# Fitting an antibody to a bacterial transcriptional regulator

The target was an anaerobic benzoate catabolism transcriptional regulator from Microbacteriaceae. Its site comprised a short loop and the helices on either side, and the binder was an antibody Fv. All structures and effects described here are computational predictions, and real binding may differ.

Target sequence: MAKNQKTIPYEDFMRDIRQSWSEDDWNIYNAISADFQKEMNDRAELGAALQSARKAQSLTQPTLSKLADVQQAEISRIERGVGNPTATTLFRLTHALGLKLAFIPDKESERTQL

Starting design: VH: QVQLQESGPGLVKPSETLSLTCTVSGFSVNSHALHWVRQAPGKGLEWLGVITPGGFTEYNTPFTSRLTISVDTSKNQFSLKLSSVTAADTAVYYCARAASLSFDHWGQGTLVTVSS VL: EIVLTQSPDFQSVTPKEKVTITCRASQSVDDDLHWYQQKPDQSPKLLIKHASTLESGIPSRFSGSGSGTDFTLTINSLEAEDAATYYCQQSYDDPLTFGQGTKLEIK

A model of the two together, with the target as the first chain:
């Protein structure tokens, strides 16, 4: 199959570039991919925790929006794991929910440090 | 044991104010979101509004100008006032407690008839 | 506001048979969908919360499934005491809304 450098499909183009990667290039790529996945997991955990706390108090997103003075769309994005709230937003949400923001040791991190 | 009990007049004249009280026991009016729901005879359920443990209220859109929900902590009660009633407000009125946005406990309901 | 449309409006059913009632939402409500039973001259009774969680004290013949826009309440072996009207209710958005109801009668 002949390849045309001016009209190569994205998958074929990336395959050609990756074939020239060293072991170090692959190590960097894999590390960046792992960091990205951890960030997505962290946002999903935050979103699930917010939703759980909100529902435990029987609040809809619009009602929490009014109580916390946070846009409903922002609450929705946080809960879906695609938001990046400021510290101010988190304080407003926790205050409206009768909660306190805290730093807690990560026991999973302790298990993985061998 | 969690219980809710509606009370108030069963007959209200058009243009007057419908006033109901829900007396709760087995929990504090300050511990849960508390709702009013009504059901016209032979019809489905209609959400009227909520009062949250901080006193925040939210009302269904058609009722925002006529409905007031309030709480009396000392009597462990919450109340509904619906002004300017018409025959369309004839219904069984329920008070209900929410847990995680579902209504886990309901009063027995009280029929209010709006008639001249 | 989110409209919930139940099917069927009425159903006459033989005891011991499986009954399926559906609720369709006009937009996604995730799993914020709850089911109630109302017998004549009684207040509603919570059966299923959050689409599929059985409320404490409710017989295991009742189950719920679905997410998003399409939800189902199932009664796996209908008993005579299950003759009632069934309502779905969403809590995803304000105002909270109910379906129009499904009345079950026993043959």
């Amino acid at each position: 199959m002949a390849k045309n450098q001016k009209t190569i499909p994205y998958e074929d183009f990336m395959r050609d570039i990756r074939q020239s990667w060293s072991e170090d290039d692959w190590n960097i790529y894999n590390a960046i991919s792992a960091d990205f996945q951890k960030e997505m997991n962290d946002r999903a955990e935050l979103g699930a925790a917010l939703q759980s706390a909100r529902k435990a108090q029987s609040l809809t997103q619009p009602t929490l929006s009014k109580l916390a003075d946070v846009q409903q769309a922002e609450i929705s994005r946080i809960e879906r794991g695609v938001g990046n709230p400021t510290a101010t937003t988190l304080f407003r949400l926790t205050h409206a929910l009768g909660l306190k923001l805290a730093f807690i040791p990560d026991k999973e991190s302790e298990r993985t440090q061998l | 044991q969690v219980q809710l009990q509606e009370s108030g007049p069963g007959l209200v004249k058009p243009s007057e104010t419908l006033s109901l009280t829900c007396t709760v026991s087995g929990f504090s009016v300050n511990s849960h979101a508390l709702h009013w729901v009504r059901q016209a005879p032979g019809k489905g359920l209609e959400w009227l509004g909520v009062i949250t443990p901080g006193g925040f209220t939210e009302y269904n859109t058609p009722f925002t100008s006529r409905l007031t929900i309030s709480v009396d902590t000392s009597k462990n009660q919450f109340s509904l006032k619906l002004s300017s009633v018409t025959a369309a407000d004839t219904a069984v009125y329920y008070c209900a407690r929410a847990a995680s946005l579902s209504f886990d406990h309901w009063g027995q309901g009280t029929l209010v008839t709006v008639s001249s | 506001e989110i409209v919930l449309t139940q099917s069927p409006d009425f159903q006459s059913v033989t005891p011991k048979e499986k009954v399926t009632i559906t609720c369709r939402a006009s937009q996604s409500v995730d799993d914020d969908l709850h089911w109630y039973q109302q017998k004549p001259d009684q207040s509603p009774k919570l059966l299923i919360k959050h689409a599929s969680t059985l409320e404490s004290g409710i017989p295991s013949r009742f189950s719920g499934s679905g997410s998003g826009t399409d939800f189902t309440l199932t009664i796996n072996s209908l008993e005579a005491e299950d003759a009632a009207t069934y309502y779905c209710q969403q809590s995803y958005d304000d105002p909270l809304t109910f379906g129009q109801g499904t009345k079950l009668e026993i043959k």

The site ran from Arg54 to Leu67, with Ser58, Leu59 and Thr60 forming the loop. Antibody residues are marked VH or VL and numbered sequentially along each chain. Each round altered the current lead, initially the starting design, and was compared with it.

## Around the target's threonines

Round 1 put glutamine in place of VH Glu58, which formed a salt bridge with target Lys66, and asparagine in place of VL Asp94, which hydrogen-bonded to target Thr60 and Thr63. The variant was predicted to bind worse and could not be placed reliably on the target. Both substitutions removed a negative charge, and either could have been responsible.

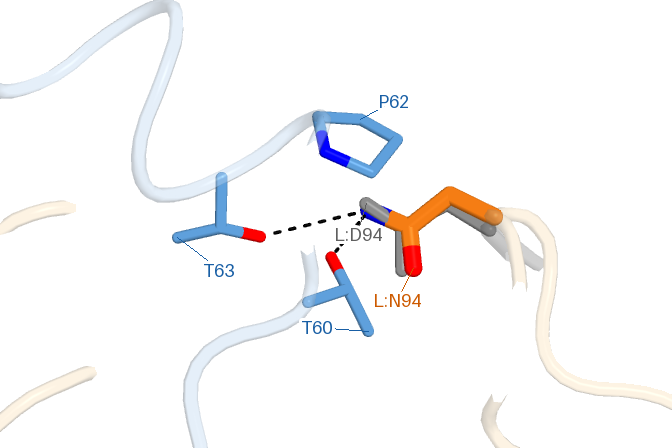
VL Asp94 (gray) and its asparagine replacement (orange), with target Thr60, Pro62 and Thr63 (blue). Here and below, any dashes link polar atoms that lie close in one sampled model; the description keeps to bonds found in a majority of the models.

Round 2 paired the same asparagine in place of VL Asp94 with tyrosine in place of VH Ala98, which grazed target Ser58. This was expected to reduce affinity greatly. No dependable binding geometry emerged, perhaps because the aromatic ring lacked room.

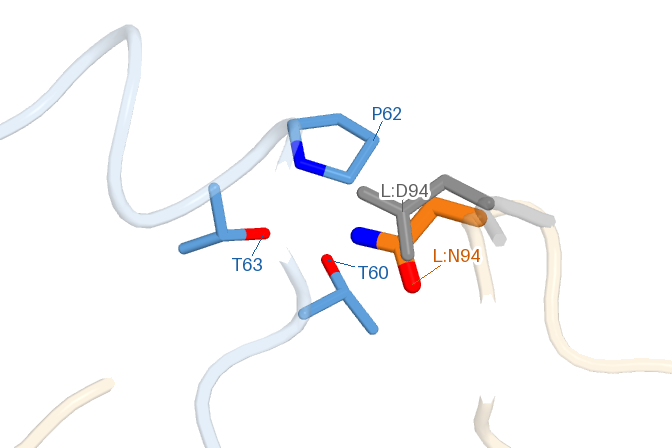
Asparagine at VL 94, overlaid on the earlier design's pose, with target Thr60, Pro62 and Thr63.

Round 3 introduced tyrosine in place of VL Asp94, lysine in place of VH Ser31 and isoleucine in place of VH Ser100. The first serine had no lasting target contact, while the second made a backbone hydrogen bond to target Ser58. Predicted binding was far worse, and the complex uncertain. Tyrosine may have been too bulky beside the threonines, though it was not tested alone.

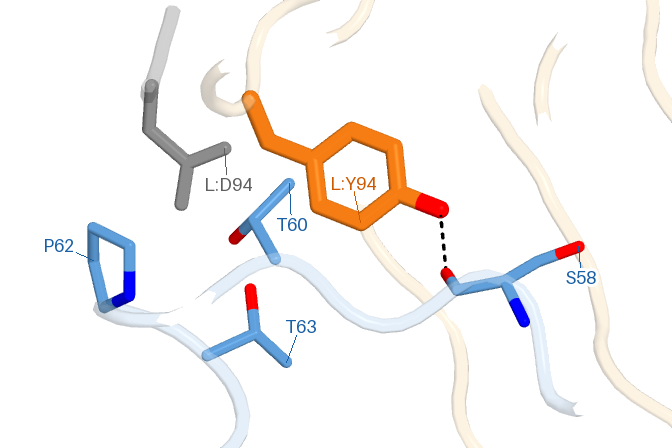
Tyrosine at VL 94, with target Ser58, Thr60, Pro62 and Thr63.

## The VH loops and their surroundings

Round 4 tried isoleucine in place of VH Pro53, a CDR-H2 residue with no persistent target contact. The variant was predicted to bind far better and became the current lead. Isoleucine rested against target Gln57, and neighboring VH Thr52 now met target Leu59. Removing proline's backbone constraint may have let the loop settle against the site.

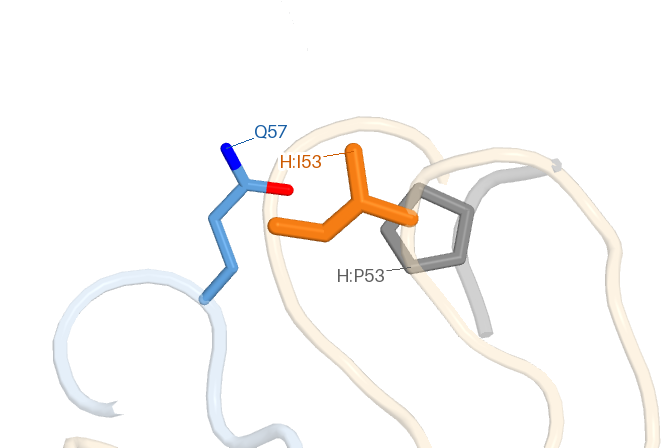
Isoleucine at VH 53, with target Gln57.

Round 5 combined asparagine in place of VH Ala33, glutamine in place of VH Ser100 and tryptophan in place of VH Leu101. The alanine brushed target Gln57 and Ser58. The other two made backbone hydrogen bonds to target Ser58, and the leucine also lay along the whole target loop. Expected affinity fell sharply, and no convincing arrangement was found. All three side chains had grown, so crowding was plausible.

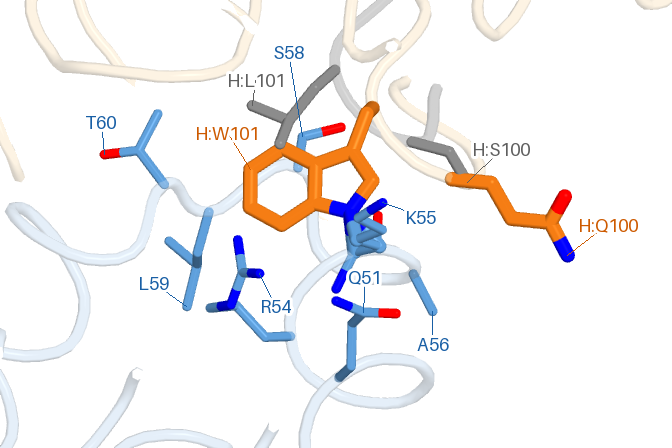
Tryptophan at VH 101 and glutamine at VH 100, with target residues including Lys55, Ser58, Leu59 and Thr60.

In round 6, glutamate stood in place of VH Thr52, which leaned on target Leu59. The substitution was expected to reduce affinity. Glutamate reached both target Leu59 and Thr63, but VH Ile53 lost touch with target Gln57, suggesting that the longer side chain displaced its neighbor.

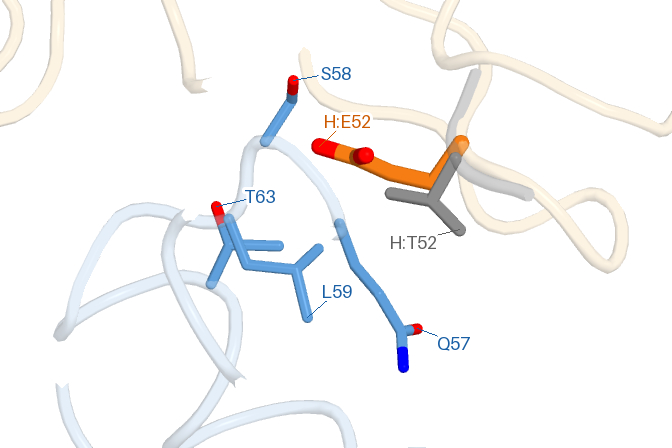
Glutamate at VH 52, with target Gln57, Ser58, Leu59 and Thr63.

Round 7 put aspartate in place of both VH Glu58 and VH Ser100, and tyrosine in place of VL Asp94. The originals engaged target Lys66, Ser58 and the two threonines, respectively. The variant was predicted to bind far worse, with no trustworthy structure. A shorter reach toward the lysine or the tyrosine's bulk could have contributed.

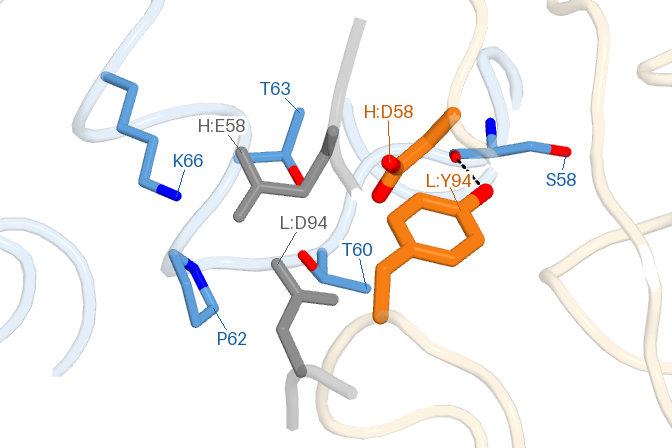
Tyrosine at VL 94 and aspartate at VH 58, with target residues including Thr60, Thr63 and Lys66.

Round 8 tested isoleucine in place of VH Leu101, which covered target Ser58, Leu59 and Thr60. Predicted binding worsened. Isoleucine kept the backbone hydrogen bond and packing at target Ser58 but lost the other two residues. Branching closer to the backbone probably gave it a poorer shape for following the loop, despite its equal size.

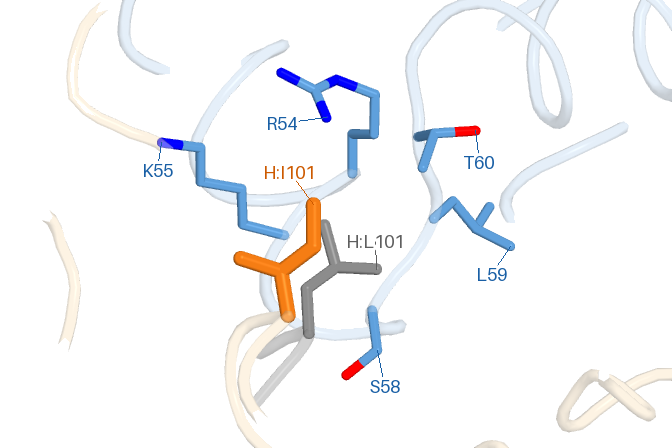
Isoleucine at VH 101, with target Arg54, Lys55, Ser58, Leu59 and Thr60.

Round 9 used isoleucine in place of VH Ala99, which skimmed target Ser58, alanine in place of VH Ser100, which hydrogen-bonded to it, and asparagine in place of VL Asp94, the threonines' partner. Expected affinity was about unchanged, and the substitutions were not kept. Alanine preserved the backbone bond and added contact with target Lys55. Asparagine still bonded to both threonines, hinting that charge was dispensable there and that rounds 1 and 2 had suffered more from their VH substitutions.

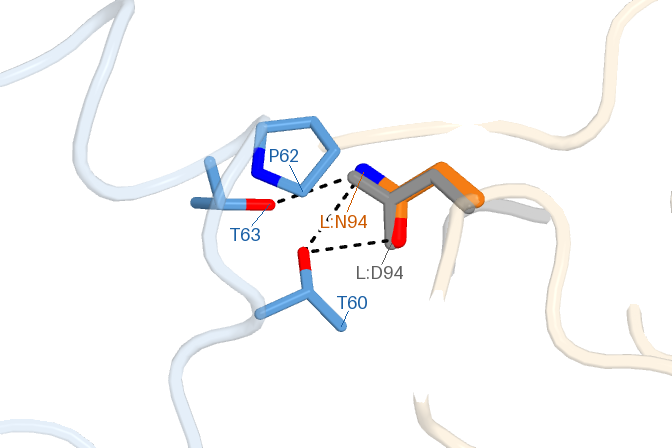
Asparagine at VL 94, with target Thr60, Pro62 and Thr63.

Round 10 put alanine in place of VH Thr52, against target Leu59. The variant was predicted to bind worse. Alanine hardly reached the leucine, so a lone methyl group seemed too small for this space.

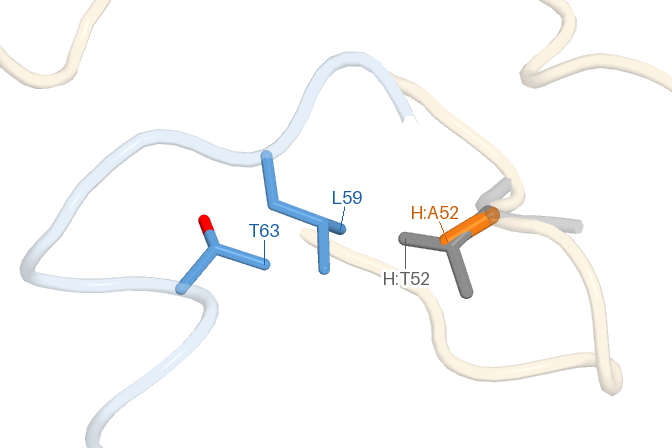
Alanine at VH 52, with target Leu59 and Thr63.

## The target loop and its flanking lysines

Round 11 brought methionine in place of VH Leu101, along the target loop, and threonine in place of VL Asp32, which formed a salt bridge with target Lys55. Together they were expected to enhance affinity, and both entered the current lead. Methionine retained leucine's contacts and extended to target Lys55, which threonine scarcely touched. The flexible, unbranched methionine may have outweighed the lost salt bridge, though neither substitution was tested alone.

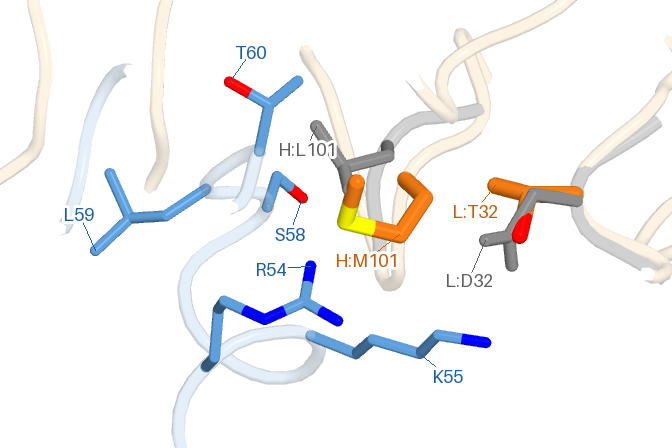
Methionine at VH 101 and threonine at VL 32, with target Arg54, Lys55, Ser58, Leu59 and Thr60.

Round 12 tried proline in place of VH Ser102, which made no consistent contact with the target. Predicted binding stayed about the same, and the current lead stood. Proline also remained clear of the target, and CDR-H3 apparently tolerated its rigidity.

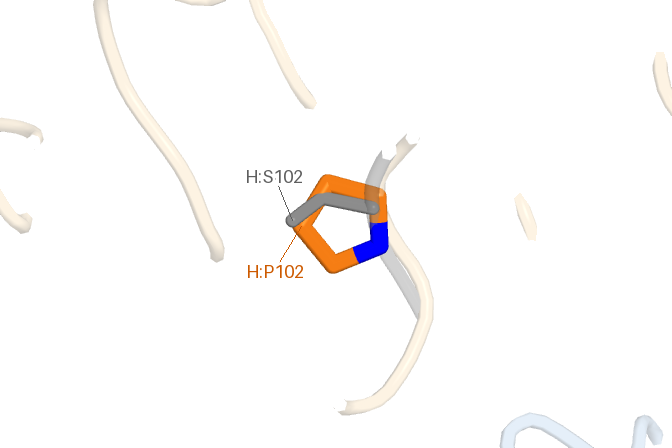
Proline at VH 102, with no target residue near enough to show.

Round 13 set tryptophan in place of VH Glu58, the partner of target Lys66, and methionine in place of VH Ala98, at the edge of target Ser58. A large loss of affinity was expected, and the antibody's position was unresolved. The missing charge or the added bulk at either position might have been the cause.

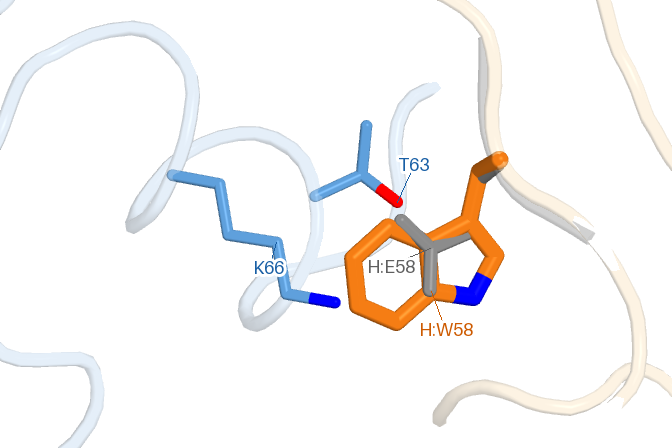
Tryptophan at VH 58, overlaid on the earlier design's pose, with target Thr63 and Lys66.

Round 14 put glutamate in place of VL Asp31, which was salt-bridged to target Lys55, and lysine in place of VL His50, which lightly touched the same residue. The variant was predicted to bind worse. Neither new residue held a contact, and the antibody shifted. VH Ala33 and VH His35 gained contacts around target Gln57 and Ser58, but VH Phe56 left target Thr63 and Lys66, and VH Ser100 lost its backbone bond. Repulsion between the new lysine and target Lys55, or the longer acid's geometry, may have driven the move.

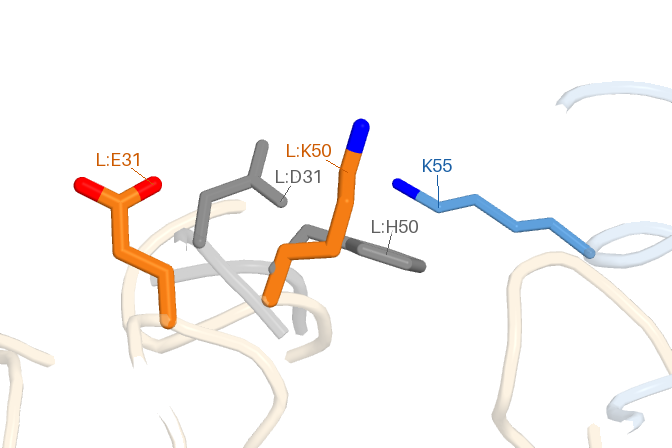
Glutamate at VL 31 and lysine at VL 50, with target Lys55.

## CDR-H2, CDR-H3 and CDR-L1

Round 15 tested leucine in place of VH Thr52, beside target Leu59. This was expected to reduce affinity. Leucine kept that contact, but VH Ile53 parted from target Gln57, as in round 6. A side chain larger than threonine again seemed to disturb the loop's fit.

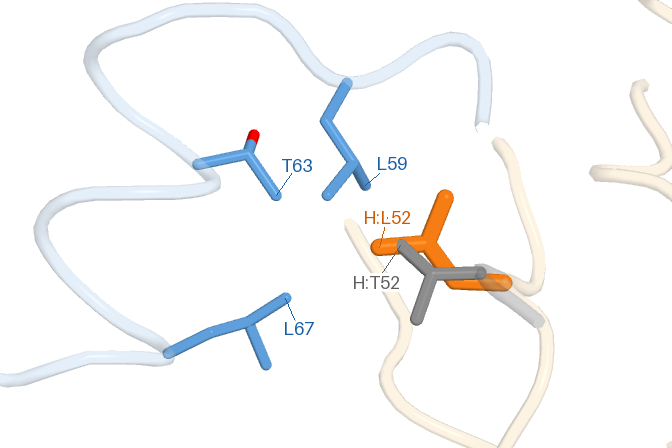
Leucine at VH 52, with target Leu59, Thr63 and Leu67.

Round 16 combined asparagine in place of VH Ser100, which bonded to target Ser58, proline in place of the noncontacting VH Ser102, and aspartate in place of VL Thr32, which grazed target Lys55. The variant was predicted to bind better and became the current lead. Aspartate restored the starting salt bridge, asparagine kept the backbone bond, and proline stayed off the target. The salt bridge was the likeliest contributor, though its effect was not isolated.

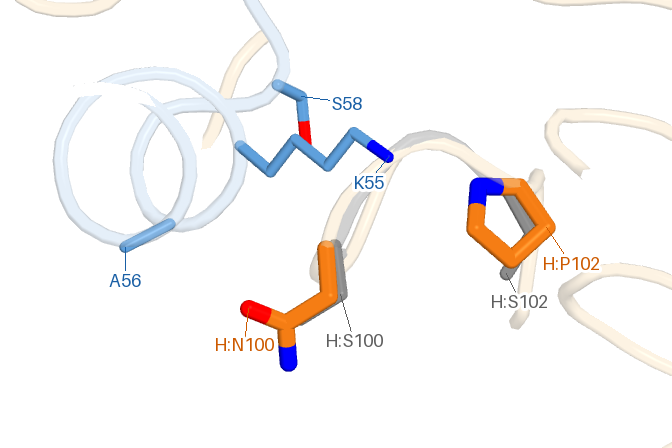
Asparagine at VH 100 and proline at VH 102, with target Lys55, Ala56 and Ser58.

Round 17 put asparagine in place of VH Ile53, which rested on target Gln57. Expected affinity hardly changed, and isoleucine stayed. Asparagine made only glancing contact, suggesting that round 4 owed more to removing proline than to adding hydrophobic surface.

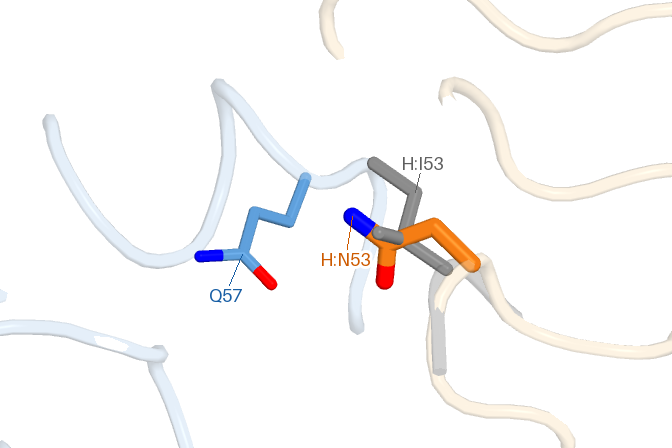
Asparagine at VH 53, with target Gln57.

## What this target wants from a binder

The best design overall came from round 16 and was predicted to bind far better than the start. It differed by VH Ile53, VH Asn100, VH Met101 and VH Pro102, and its complex was modelled with confidence.

Final design: VH: QVQLQESGPGLVKPSETLSLTCTVSGFSVNSHALHWVRQAPGKGLEWLGVITIGGFTEYNTPFTSRLTISVDTSKNQFSLKLSSVTAADTAVYYCARAANMPFDHWGQGTLVTVSS VL: EIVLTQSPDFQSVTPKEKVTITCRASQSVDDDLHWYQQKPDQSPKLLIKHASTLESGIPSRFSGSGSGTDFTLTINSLEAEDAATYYCQQSYDDPLTFGQGTKLEIK

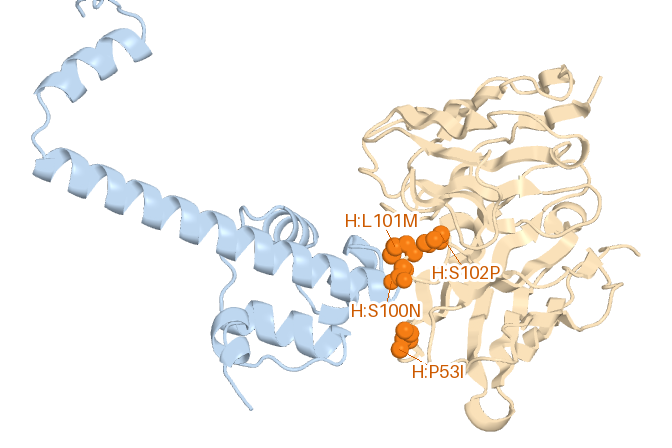
The final complex, with the target pale blue, the binder pale orange and side chains that differ from the start as orange spheres.

The predictions favored acids facing both target lysines: VL Asp31 and VL Asp32 at Lys55, and VH Glu58 at Lys66. VL 94 suited a short hydrogen-bonding side chain, aspartate or apparently asparagine, against target Thr60 and Thr63.

At the center, VH 100 and VH 101 made backbone hydrogen bonds to target Ser58, and VH 101 favored a hydrophobic side chain able to follow the loop, such as methionine or leucine. CDR-H2 fared best with a medium-sized threonine at VH 52 and isoleucine or asparagine at VH 53. VH Phe56, never varied, covered target Thr63, Lys66 and Leu67.

The predictions argued against proline at VH 53, isoleucine at VH 101, and shrinking or enlarging VH Thr52. Bulky residues at VH 98 or VL 94, tryptophan at VH 101 and replacements for VH Glu58 also looked worth avoiding, although these were only tried alongside other substitutions.